The target is a DUF86 domain-containing protein from Neisseriaceae.

Target sequence: MKIDRRQDYLSHIRKAAQNAIDFNQGLLLSDFLADERTQQATVMSLLIVGEAAAKLVNDYPEFTEANAHIPWHSMRGMRNRIAHGYFDIDWTVVWQTVQTALPDLLDKLVDVRGLK

Starting nanobody, numbered sequentially along the chain: QVQLVESGGGVVQPGRSLRLSCAASGSVAFIYEMGWYRQAPGKQRELVASIITVDGSTNYADSVKGRFTISRDNSKNTMYLQMNSLKPEDTAVYYCYAITVFLAITRGGDGDNYWGQGTQVTVSS

A model of the two together, with the target as the first chain:
Amino acid sequence: MKIDRRQDYLSHIRKAAQNAIDFNQGLLLSDFLADERTQQATVMSLLIVGEAAAKLVNDYPEFTEANAHIPWHSMRGMRNRIAHGYFDIDWTVVWQTVQTALPDLLDKLVDVRGLK
Amino acid sequence: QVQLVESGGGVVQPGRSLRLSCAASGSVAFIYEMGWYRQAPGKQRELVASIITVDGSTNYADSVKGRFTISRDNSKNTMYLQMNSLKPEDTAVYYCYAITVFLAITRGGDGDNYWGQGTQVTVSS
Repeated sequence: MKIDRRQDYLSHIRKAAQNAIDFNQGLLLSDFLADERTQQATVMSLLIVGEAAAKLVNDYPEFTEANAHIPWHSMRGMRNRIAHGYFDIDWTVVWQTVQTALPDLLDKLVDVRGLK
Repeated sequence: QVQLVESGGGVVQPGRSLRLSCAASGSVAFIYEMGWYRQAPGKQRELVASIITVDGSTNYADSVKGRFTISRDNSKNTMYLQMNSLKPEDTAVYYCYAITVFLAITRGGDGDNYWGQGTQVTVSS
């Protein structure tokens, strides 16, 4: 008998995504590009998002297939790229991820199916 | 994902104009970059033009600078390539592409772009 971890991993994604948004509240792109501490905090949040998505893909494939409107595999891919290519991170892309992709992800996470 | 549908290709005489369109659908909030590649028979696919969604910055191949203009309509999730002063060497299949934030987050990322089906542009008299 396995403990169901889906709600835990989803909560990790929601929290990390919201943290990244909050860390960047009130910043312009030029502020972000000059702020190494915020950059590192933001990238850590993206790693958490991607790792939790990887766990869902690996451990609960029927759940992720039933919720294909959420880009689980791409989020796992992002985690892998950050972890293995940390010298080549494009900080403008990180900024755009926070500004447009994470809010959309949080909206999509409201409508997840199959938890009950 | 992202689905890309191209239109606007055709046969035209040298010196004339064409406008290509690329309509994006699906997970469009994740798109970081869109652009056009072209491939002439027997040649490698080459970048023609690109546009970054967040700030609208553009890049052009030297062979098309001053003649081609890339633009984007965010409300329709549609990208355009205005091709003026067309030359026979512009004859190729033109492919729309998109890169998501997830792939673009590191430079030189090894992953799949999203591609359209291609539209033929033929410049001949």

Every structure and effect described here comes from computational prediction, not from measurement.

We begin with Y to L at position 32, in the binder's CDR1, which is predicted to weaken binding. The tyrosine rests against the target's V93 and Q96, whereas the shorter leucine only grazes Q96. Hydrogen bonds from the binder's I31 and T53 to Q96 also disappear.

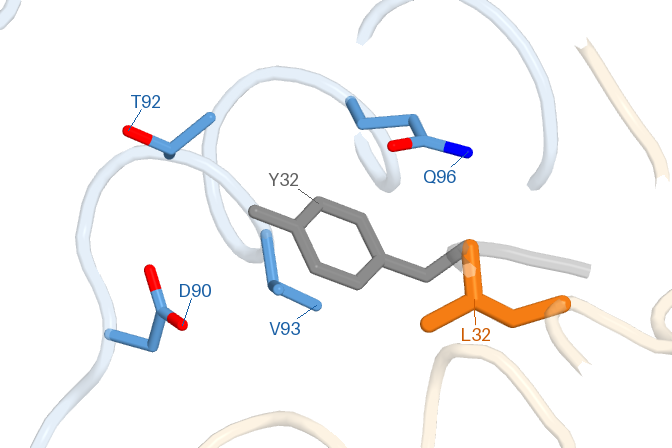
Y to L at position 32 near the target's V93 and Q96, with the old side chain gray, the new one orange and target residues blue. Here and below, any dashes link polar atoms that lie close in one sampled model; the text counts only contacts that most of the models share.

The next variant pairs Y to F at position 32 with G to W at position 111, in CDR3, and is computed to be unfavorable. Phenylalanine keeps the target's V93 and Q96 and adds T92, while position 111 hardly reaches the target's R81 either way. These contacts don't explain the decline.

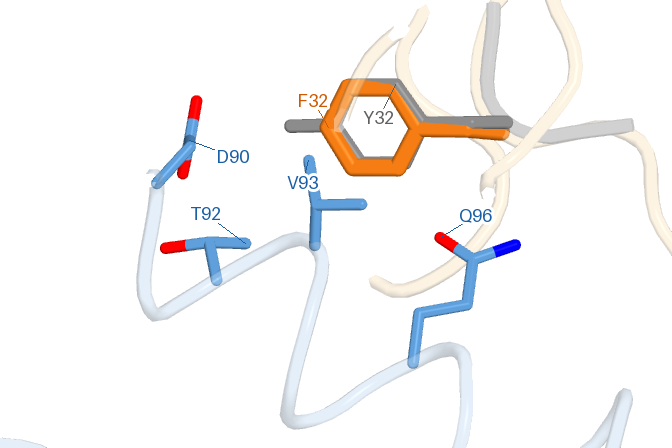
Y to F at position 32, beside the target's T92, V93 and Q96.

Now take F to H at position 30, T to D at position 53 and V to H at position 101, one in each CDR. The modelled interaction gets much weaker, with no reliable placement of the binder. F30 normally meets the target's P71 and A101, T53 hydrogen-bonds to Q96, and V101 touches V93 and T97. Polar histidines may suit these largely nonpolar contacts poorly, though the aspartate could also contribute.

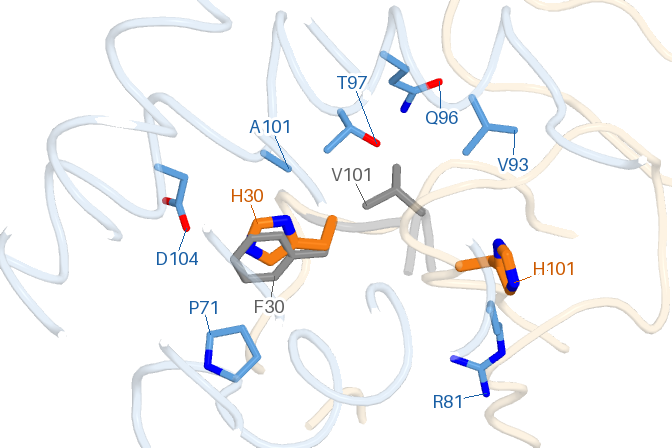
V to H at position 101 and F to H at position 30, laid onto the earlier pose near the target's P71, V93, T97 and A101.

A to S at position 29, V to R at position 54 and I to R at position 99, again one per CDR, are together predicted to strengthen binding. Alanine lies against the target's D104 and makes a backbone hydrogen bond to the target's T100; serine instead hydrogen-bonds to D104 and K108. R54 touches Q96 as valine did, and position 99 has no consistent partner. The serine's hydroxyl is a plausible but untested explanation, and all three mutations enter the best design so far.

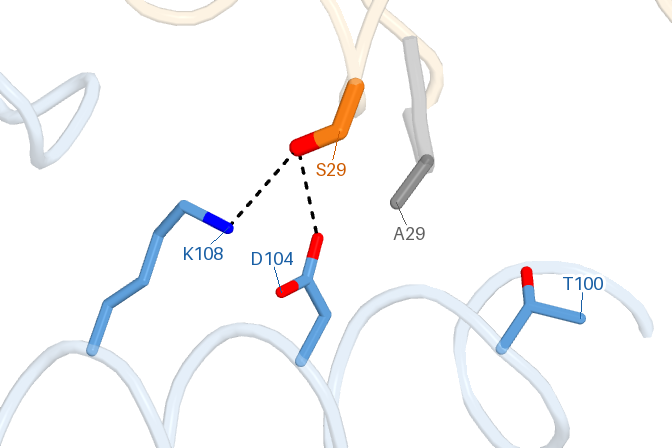
A to S at position 29, with the target's T100, D104 and K108.

On that background, F to L at position 102, in CDR3, is expected to hurt. The ring spans the target's P71, S74, M75, M78, T97 and A101. Leucine keeps only S74 and the methionines, suggesting that greasiness without the same reach is not enough.

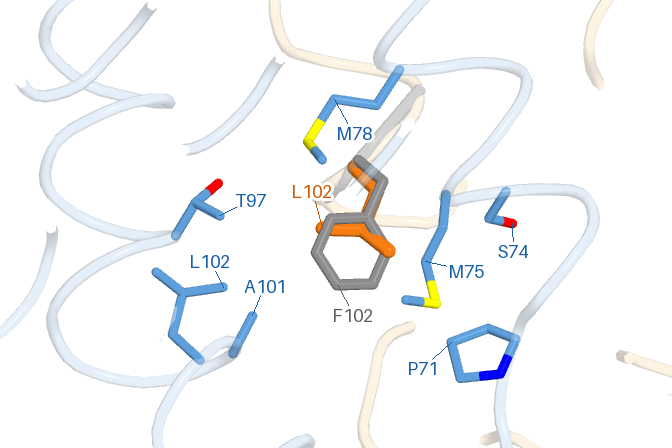
F to L at position 102, among the target's P71, M75, M78, T97 and A101.

Also in CDR3, T to N at position 100 with I to V at position 105 is predicted to be deleterious. Asparagine loses the threonine's hydrogen bond to the target's S74. Valine retains M78, I82, V94 and the backbone bond to D90, but lets go of V93. The binder's R107 also loses its salt bridge to D90, so several causes are possible.

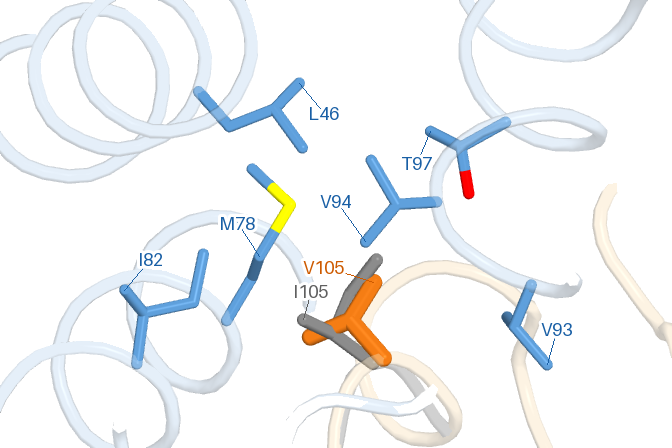
I to V at position 105, near the target's M78, I82, V93 and V94.

F to A at position 102 is predicted to weaken binding greatly, and the complex no longer takes a dependable shape. A methyl group presumably leaves bare the hydrophobic surface that the ring covers around the target's M75 and M78.

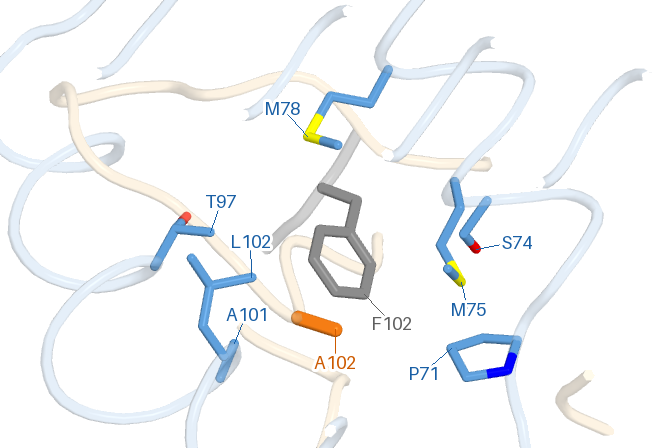
F to A at position 102, laid onto the earlier pose by the target's P71, M75 and M78.

Next, in CDR3, come A to Y at position 104, R to N at position 107 and G to Q at position 108. They are computed to be highly unfavorable, and the binder's placement becomes uncertain. Neutral asparagine cannot reproduce R107's salt bridges to the target's D88 and D90. Added bulk might also crowd the loop, where A104 skims the target's D90 and V93 and G108's backbone hydrogen-bonds to R81.

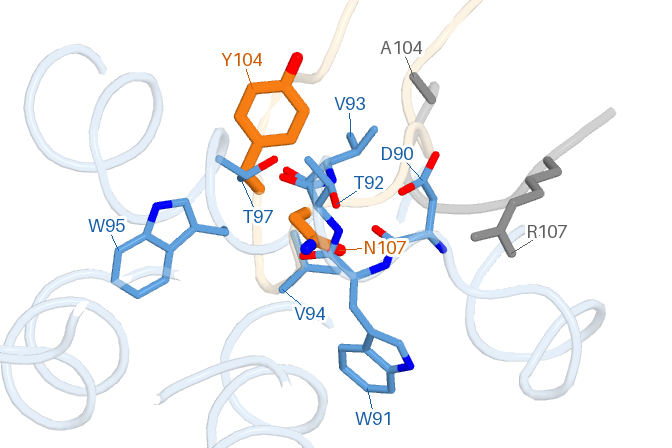
R to N at position 107 and A to Y at position 104, laid onto the earlier pose near the target's D90 and V93.

F to Y at position 30, Y to I at position 32 and L to I at position 103, in CDR3, are predicted to be neutral as a set. The new tyrosine hydrogen-bonds to the target's D104 and K108 but gives up L105. I32 keeps V93 without Q96, and I103 slips away from S74, G77 and a backbone bond to R81. Gains and losses may cancel, and we keep none of these mutations.

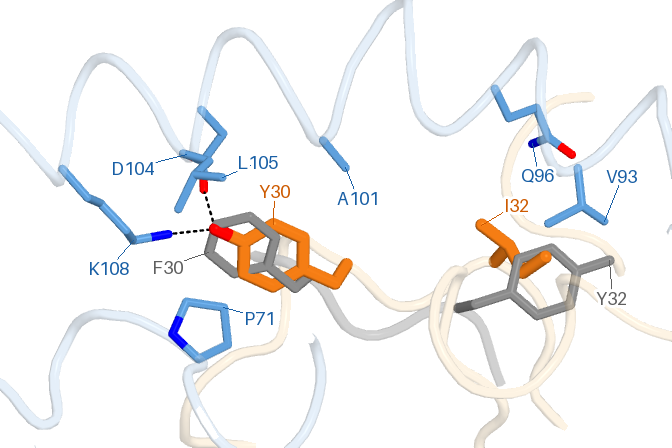
F to Y at position 30 and Y to I at position 32, with the target's V93, Q96, D104 and K108.

With F to S at position 102 and Y to N at position 114, both in CDR3, the modelled interaction gets far weaker and no trustworthy arrangement emerges. Y114's hydrogen bond to the target's S74 may matter, but the alanine variant suggests that losing the ring at 102 could suffice.

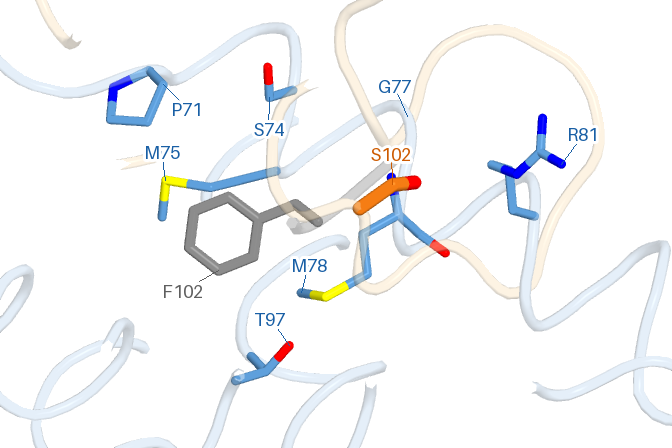
F to S at position 102, laid onto the earlier pose beside the target's S74, M75 and M78.

V to Y at position 101 is expected to help. Valine touches the target's Q96 and T97, and tyrosine extends along that helix to the target's T100 and A101. The broad ring probably covers more of this partly polar surface, and it joins the best design so far.

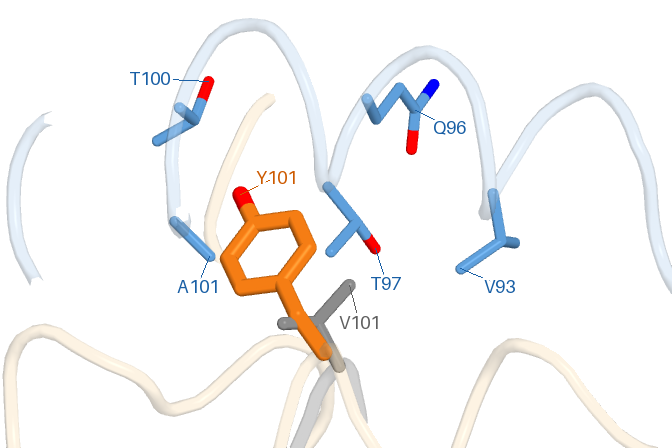
V to Y at position 101, against the target's Q96, T97, T100 and A101.

From there, S to A at position 29, Y to L at position 101 and R to K at position 107 are predicted to be strongly deleterious. Alanine drops the hydrogen bonds to the target's D104 and K108, and leucine only brushes the helix that tyrosine covered. Lysine, though still positive, forms no salt bridge to D88 or D90. We cannot apportion the damage among them.

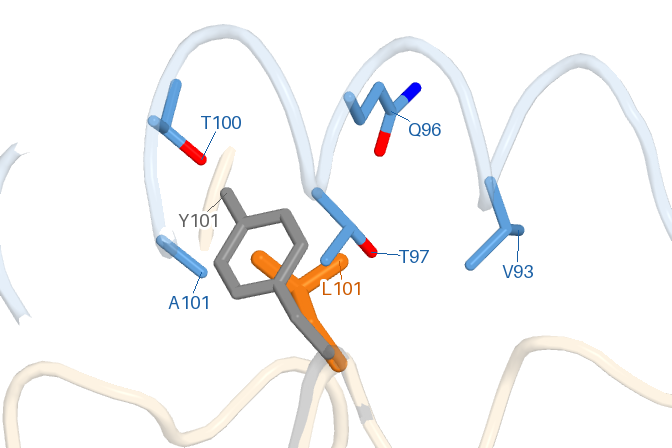
Y to L at position 101, near the target's Q96, T97, T100 and A101.

Y to N at position 32 is computed to be unfavorable. The small polar amide leaves the target's V93 and only just reaches Q96. Leucine lost V93 too, which suggests that this hydrophobic contact is worth keeping.

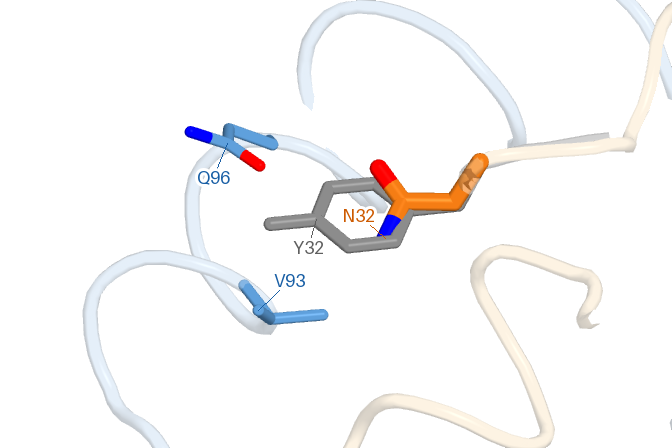
Y to N at position 32, with the target's V93 and Q96.

L to Y at position 103 plus I to R at position 105 is expected to hurt badly, leaving no credible model of the complex. Arginine would put a charge where isoleucine nestles among the target's M78, I82 and V94. Tyrosine may also be too bulky for leucine's place against S74 and G77.

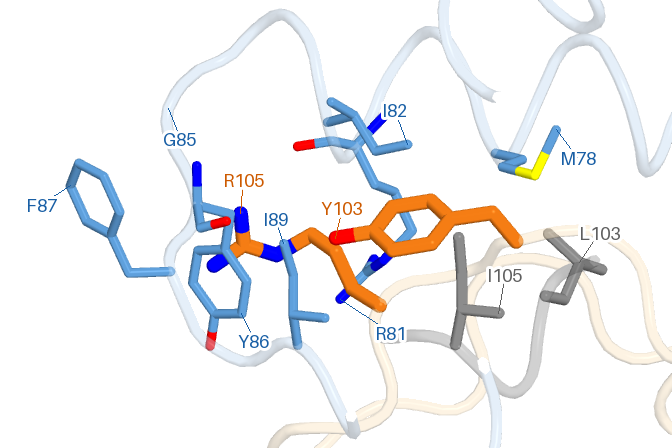
L to Y at position 103 and I to R at position 105, laid onto the earlier pose near the target's M78, R81 and I82.

For Y to K at position 101, predicted binding weakens sharply and the binder finds no convincing position. The target's Q96, T97, T100 and A101 offer no negative charge, so lysine likely sacrifices the ring's packing for nothing in return.

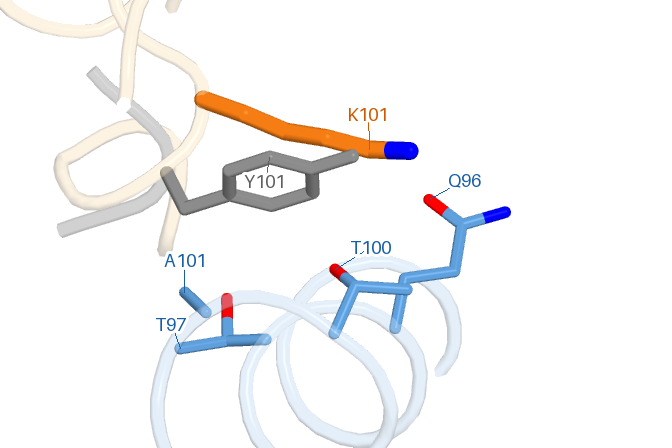
Y to K at position 101, with the target's Q96, T97, T100 and A101.

S to T at position 29 leaves the modelled interaction about the same. Threonine also has a hydroxyl and preserves the hydrogen bonds to the target's D104 and K108. The serine stays.

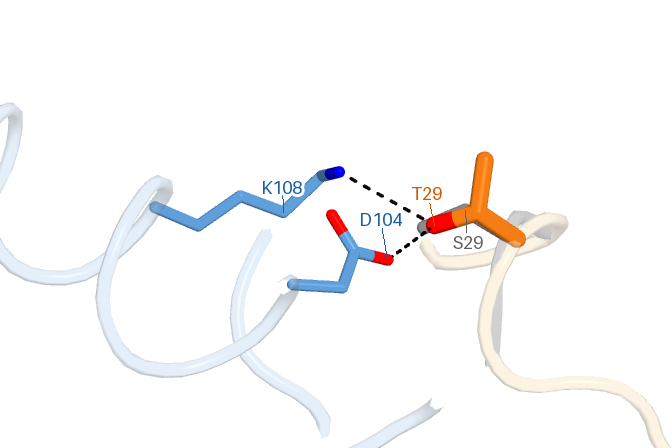
S to T at position 29, beside the target's D104 and K108.

Combining S to D at position 29, Y to M at position 32 and I to V at position 105 is predicted to be neutral. Aspartate trades the serine's hydrogen bonds for a salt bridge to the target's K108. Methionine holds on to V93, and valine keeps isoleucine's partners. Each role seems to remain filled, and the best design so far is unchanged.

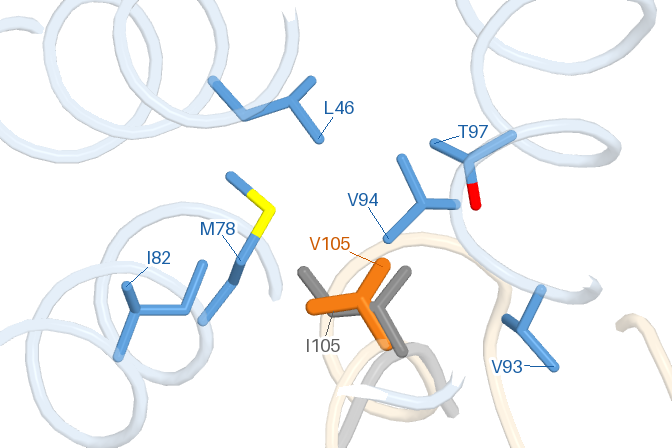
I to V at position 105, among the target's M78, I82 and V94.

L to I at position 103 together with I to V at position 105 is predicted to be beneficial, and both are kept. I103 adds the target's R81 to S74 and G77, while V105 adds V93 and T97 to M78, I82 and V94. The loop may be seating more closely, even though the binder's R99 now nears the like-charged R81. Neither mutation was tried alone, and earlier variants carrying one of them showed no predicted gain.

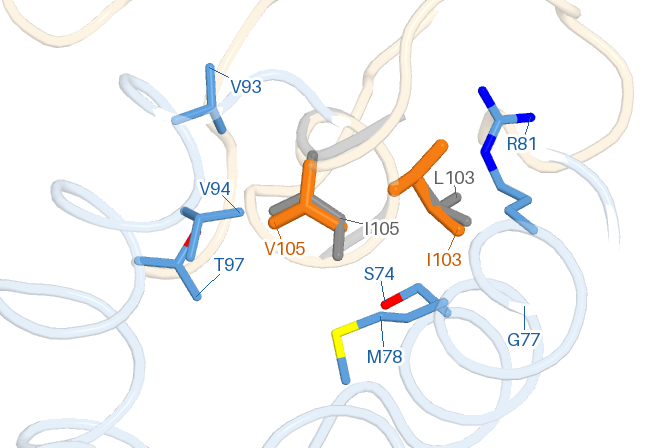
I to V at position 105 and L to I at position 103, with the target's S74, M78, R81, V93 and T97.

This is the best design overall, with a confidently modelled interface and much stronger predicted binding than the start. It carries the new residues S29, R54, R99, Y101, I103 and V105.

Final sequence: QVQLVESGGGVVQPGRSLRLSCAASGSVSFIYEMGWYRQAPGKQRELVASIITRDGSTNYADSVKGRFTISRDNSKNTMYLQMNSLKPEDTAVYYCYARTYFIAVTRGGDGDNYWGQGTQVTVSS

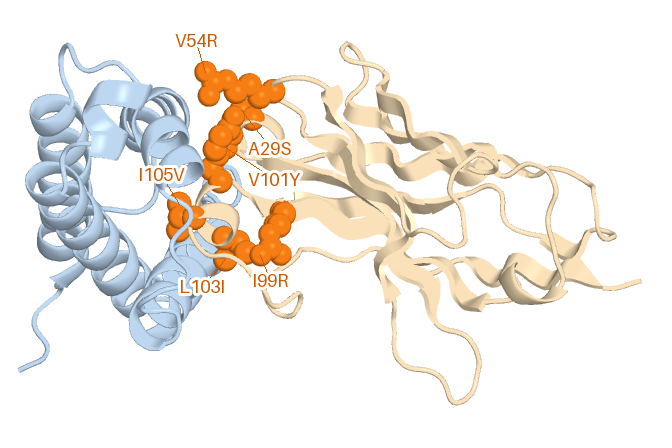
The whole final complex, with the target pale blue, the binder pale orange and side chains that differ from the start as orange spheres.

So what does this target want? The predictions favor an interface carried mainly by CDR3. That means phenylalanine at 102 over the target's M75 and M78, tyrosine at 101 along the helix from Q96 to A101, and branched hydrophobic residues at 103 and 105, best as isoleucine and valine together. They also support keeping threonine at 100 by the target's S74 and arginine at 107 by D88 and D90, although these were changed only alongside other positions.

In CDR1, the predictions favor a small hydroxyl side chain at 29 for the target's D104 and K108, an aromatic ring at 30, and a residue at 32 that reaches V93, with nothing tried improving on tyrosine. They argue against shrinking 102, putting lysine at 101 or using leucine or asparagine at 32, and, less directly, against placing a charge at 105.